User: What surface of serine acetyltransferase 5, from flowering plants, does this 66-residue minibinder cover?

Target: MPTGLPKANSSVAPDDQGWLWTQIKAEARRDAELEPALASYLYSTILSHSSLERSLSFHLGNKLCSSTLLSTLLYDLFLNAFSFDPSLCSAAVADLRAARERDPACVSYSHCLLNYKGFLACQAHRVAHLLWRQSRRPLALLIDVPPQTTAVGNPARLVGGKEKPSKHEDVPGESMDHTSFISEWSDYII

Starting binder: MSERGKELVKELIKLLREGDEGNYERIKELFREVIKNPEYFFYFLDEYEDYDKSSYEIMILFRELS

Reply: A mostly helical one. Binder helix 4 lies across target D95 to D103 and G118 to R126, helix 3 covers target H125, H129 and W132, and helix 2 reaches the target loop at P147. All structures and binding effects here are computed predictions, not measurements.

User: Taking the starting binder as the current lead, what do its mutations K53L and Y56F do together?

Reply: They are predicted to destabilize the complex greatly. Binder K53 only grazes the target, whereas Y56 rests against target A98, A99, R102 and D103 and hydrogen-bonds to the R102 backbone. The mutant cannot be placed reliably. The missing hydroxyl may matter, but neither mutation is isolated.

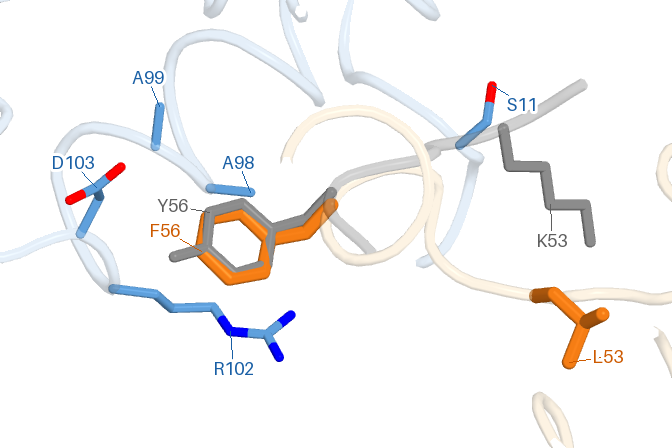
K53L and Y56F on the earlier pose near target A98, A99, R102 and D103, with old side chains gray, new ones orange and target residues blue. Each close-up shows one of several predicted models, with close polar atoms joined by dashes; the text counts only contacts that most of the models share.

User: What about M59F?

Reply: Predicted affinity is far lower. The methionine nestles against target D95, G118, F119 and C122, while phenylalanine meets A99, G118 and F119 in a shifted pose. A flexible chain probably fits here better than a rigid ring.

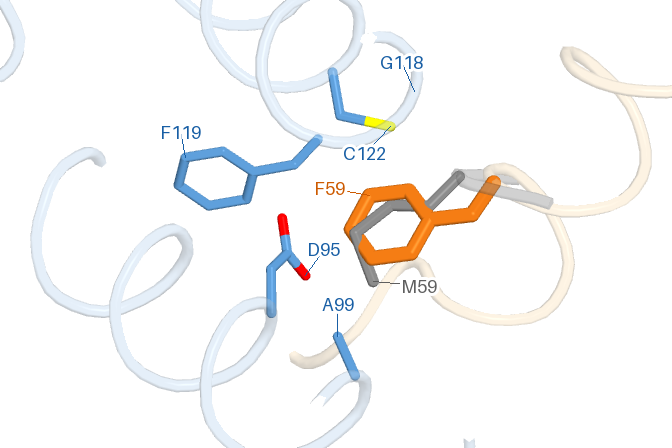
M59F among target D95, A99, G118, F119 and C122.

User: And Y51L?

Reply: It is predicted to bind much worse. The tyrosine touches and hydrogen-bonds to target C122 and R126. Leucine, shorter and lacking a hydroxyl, finds no lasting partner, and the binder shifts.

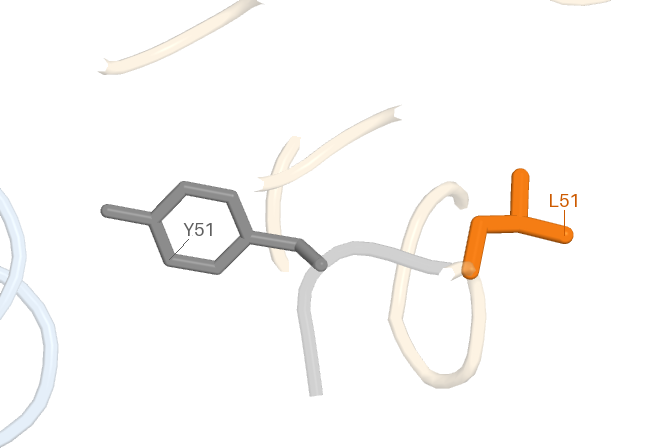
Y51L, with the old binder laid onto the new pose.

User: How does F42Q fare?

Reply: Predicted binding is about unchanged, so it is not adopted. Glutamine keeps the ring's contacts with target H129 and W132 but loses A128 and D144, suggesting that an aromatic group is not essential.

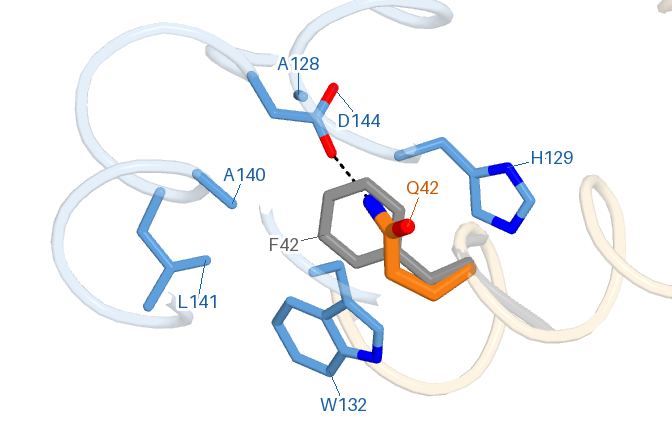
F42Q beside target A128, H129, W132 and D144.

User: S55P with S66N?

Reply: The pair is computed to be highly unfavorable. Binder S55 hydrogen-bonds to target D95 and R126, and proline, with neither hydroxyl nor backbone NH, loses those bonds. Binder residue 66 goes from brushing target P147 to contacting K117. Either mutation could contribute.

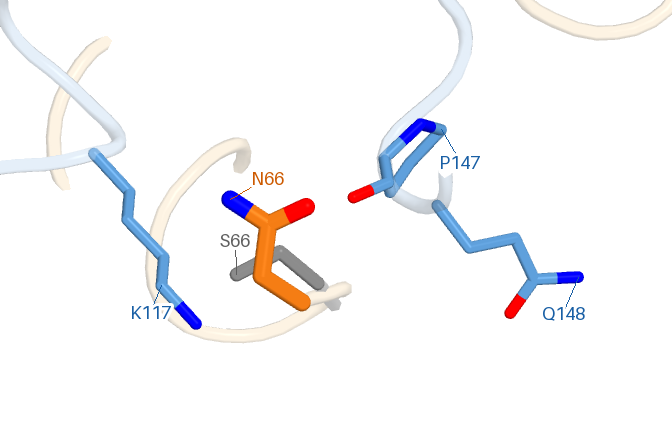
S66N near target K117, P147 and Q148.

User: What does L45P do?

Reply: It is predicted to diminish binding sharply. The leucine leans on target H129, and the mutant has no dependable placement. Proline probably disrupts binder helix 3.

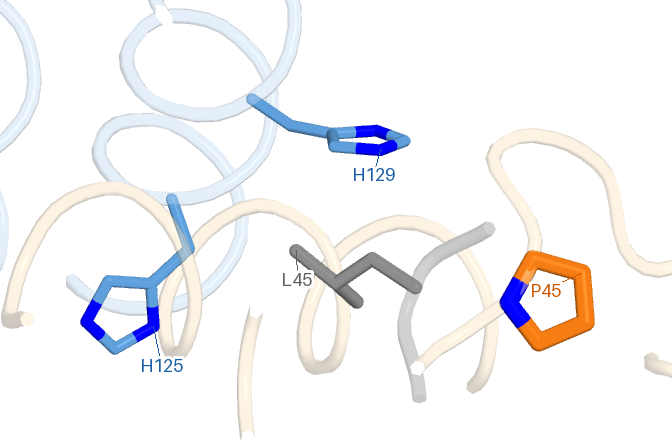
L45P on the earlier pose, beside target H125 and H129.

User: And I35F with S54D?

Reply: This mutant is predicted to bind better and becomes the current lead. Where isoleucine reaches only target P147, phenylalanine adds H125 and P146, rings that suit an aromatic neighbor. Binder residue 54 gives up its hydrogen bond to target D95. Binder D52 gains a salt bridge to target R126, while binder Y51 loses its hydrogen bonds and its contact with target C122. Neither mutation can take sole credit.

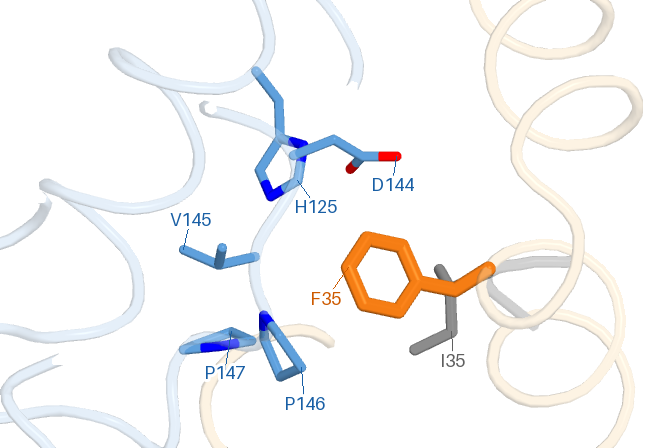
I35F beside target H125, P146 and P147.

User: What about S55G on that background?

Reply: Predicted affinity is much lower, and the binder's position becomes uncertain. Glycine removes the hydroxyl available to target D95 and may also loosen helix 4.

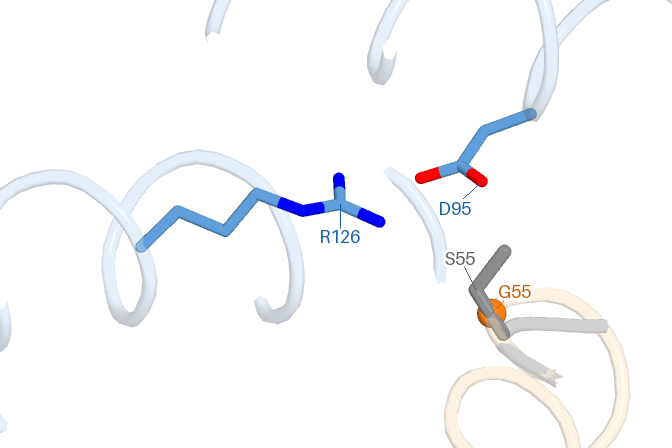
S55G on the earlier pose, near target D95 and R126.

User: M59F combined with R63S?

Reply: The combination is computed to be unfavorable. Phenylalanine retains the methionine's partners this time, though the pose again moves. Serine trades the arginine's salt bridge to target D103 for a hydrogen bond to the G118 backbone. Its earlier result makes M59F a plausible cause.

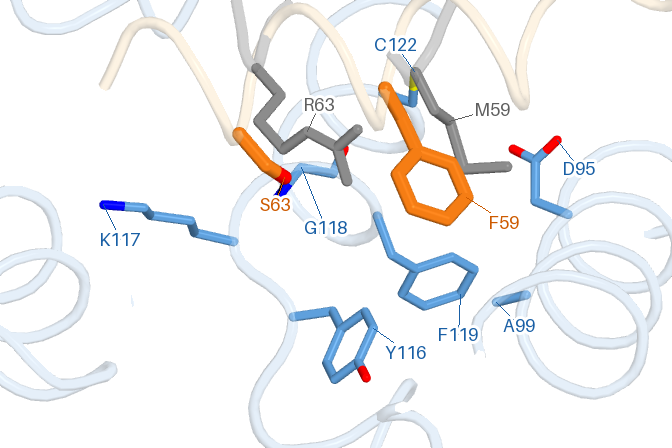
M59F and R63S near target D95, G118, F119 and C122.

User: How about D46L and I60N?

Reply: They are predicted to destabilize the complex severely, leaving no trustworthy arrangement. Leucine cannot reproduce the aspartate's hydrogen bond to target H129. Binder I60 only skims target D103 and Y116, but asparagine could weaken its helix.

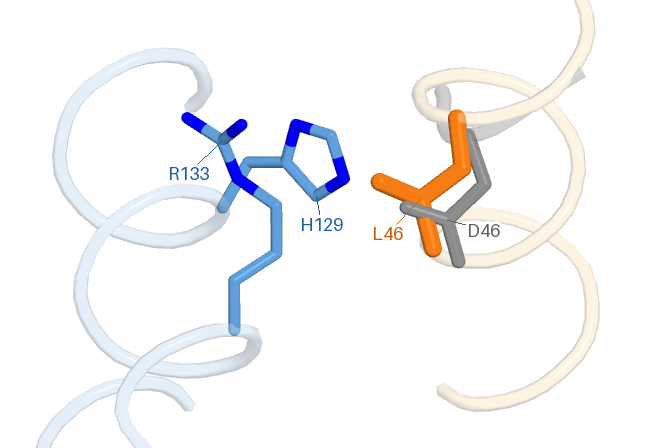
D46L on the earlier pose, beside target H129 and R133.

User: D46W with Y56R?

Reply: This mutant is predicted to bind far worse, and its contacts are unresolved. Tryptophan may crowd target H129, the aspartate's partner, while arginine would replace the ring lying over target A98 and A99 with a positive charge near R102.

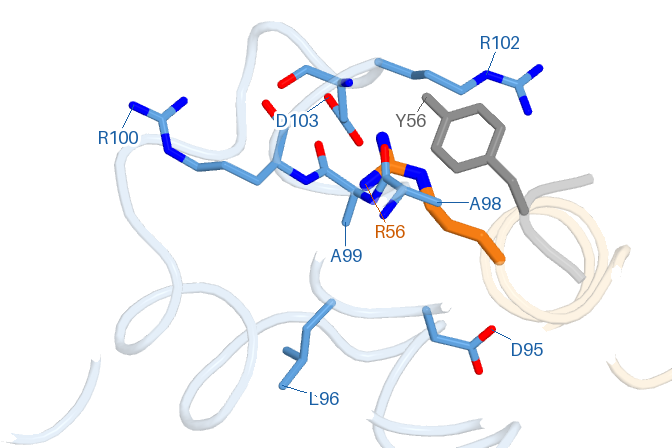
Y56R on the earlier pose, near target A98, A99, R102 and D103.

User: And F42R plus L45F?

Reply: They are predicted to diminish binding greatly, with no reliable placement. Binder F42 lies against target A128, H129, W132, A140 and D144, and binder L45 shares H129. Since glutamine is tolerated at 42, the trouble may be arginine's charge or length, or added bulk at 45.

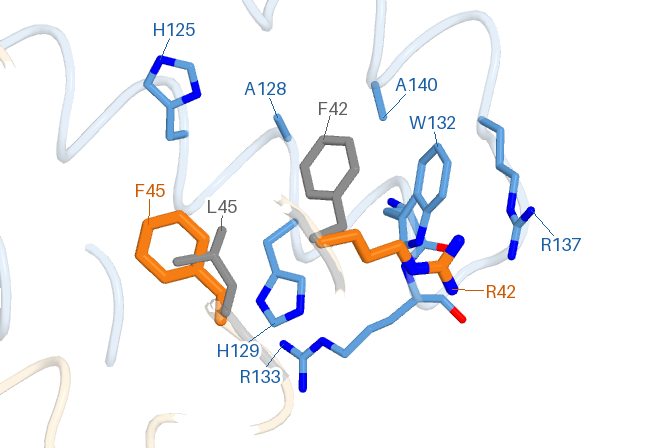
F42R and L45F on the earlier pose, near target H129, W132 and R133.

User: What about R26E with S55P?

Reply: Predicted affinity is lower. Binder residue 26 has no stable target contact in either form. Proline touches target D95 but loses the serine's hydrogen bond, and the salt bridge to target R102 passes from binder E57 to D54. Proline may suit this helix poorly, though it is never tested alone here.

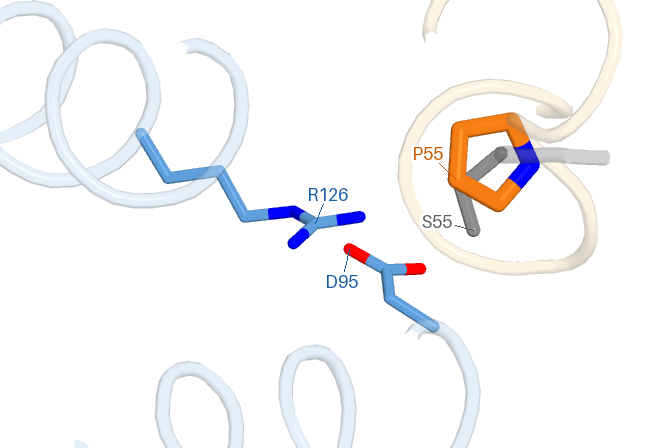
S55P beside target D95 and R126.

User: F35H and D52T?

Reply: They are computed to be roughly neutral, and the current lead stays. Histidine replaces the phenylalanine's packing with a hydrogen bond to target H125. Threonine loses the salt bridge to target R126, but binder E49 takes it over in a shifted pose, perhaps compensating. Binder S55 also loses its bond to target D95, so that bond alone may not explain the preference for serine.

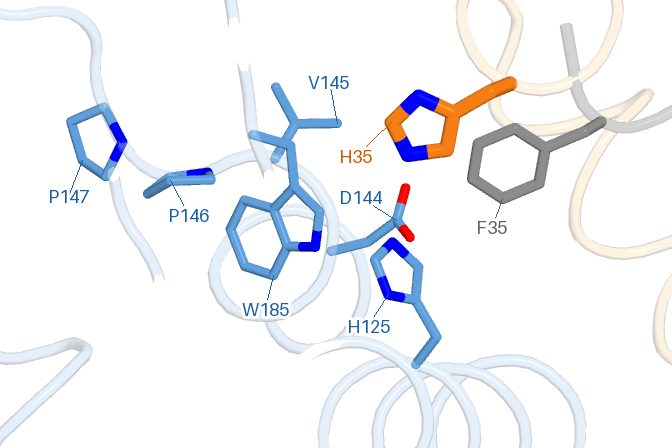
F35H near target H125, P146 and P147.

User: What does F62L do?

Reply: It is predicted to boost binding and joins the current lead. Leucine touches target A121, C122 and H125, just as phenylalanine does. Binder Y51 regains target C122, while binder F35 loses target P147. The smaller side chain may settle more easily, but the contacts do not clearly explain the gain.

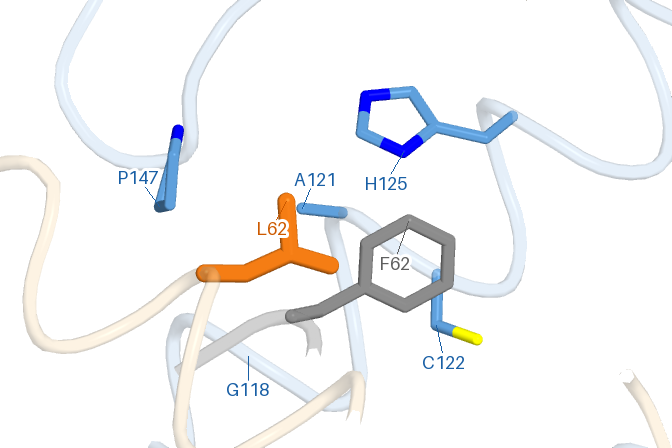
F62L beside target A121, C122 and H125.

User: And R63N?

Reply: Predicted affinity is about the same, so the arginine stays. Asparagine exchanges the salt bridge to target D103 for a hydrogen bond to the G118 backbone, which suggests the bridge is replaceable.

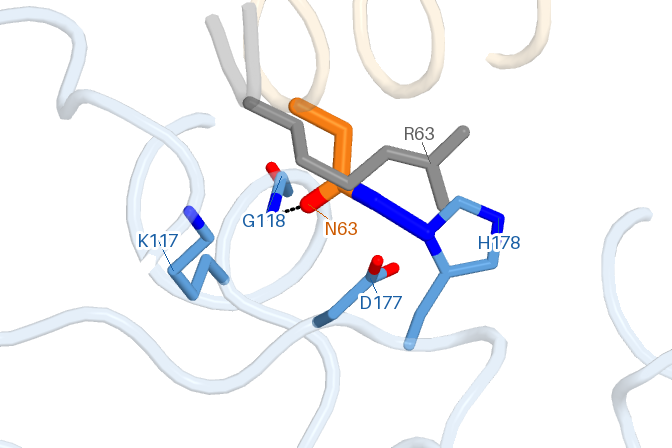
R63N near target K117 and G118, with the old binder laid onto the new pose.

User: Which design comes out best overall?

Reply: The one carrying I35F, S54D and F62L. It is predicted to bind far better than the starting binder, with a confidently modelled interface.

Final binder: MSERGKELVKELIKLLREGDEGNYERIKELFREVFKNPEYFFYFLDEYEDYDKDSYEIMILLRELS

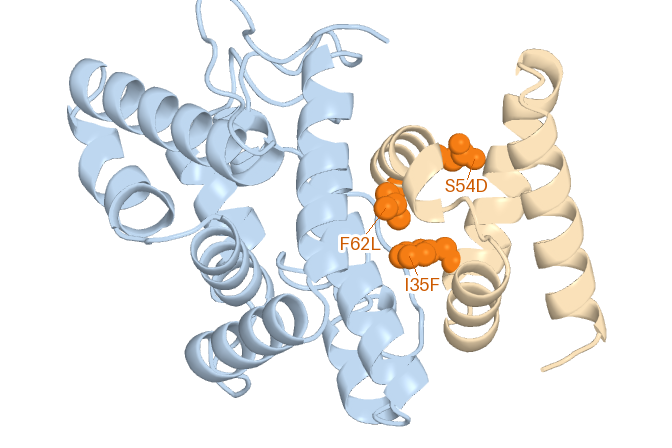
The whole final complex, with the target pale blue, the binder pale orange and the mutated side chains as orange spheres.

User: So what does this target want from a binder?

Reply: The predictions favor aliphatic side chains at the center, with binder M59 and L62 covering target G118 to H125 and phenylalanine faring worse at both. Around them they favor aromatics: binder Y51 against target C122 and R126 and, on evidence from paired mutations only, binder Y56 over target A98 and A99. Binder F35 meets target H125 and P146, though histidine may serve too.

The favored polar contacts join binder S55 to target D95, binder D46 to target H129, and acidic binder residues to target R102 and R126. Binder position 42 tolerates glutamine, and 63 asparagine. The predictions argue against proline at 45, glycine at 55 and leucine at 51 and, less certainly, against proline at 55, large hydrophobic side chains at 46 and arginine at 42 or 56.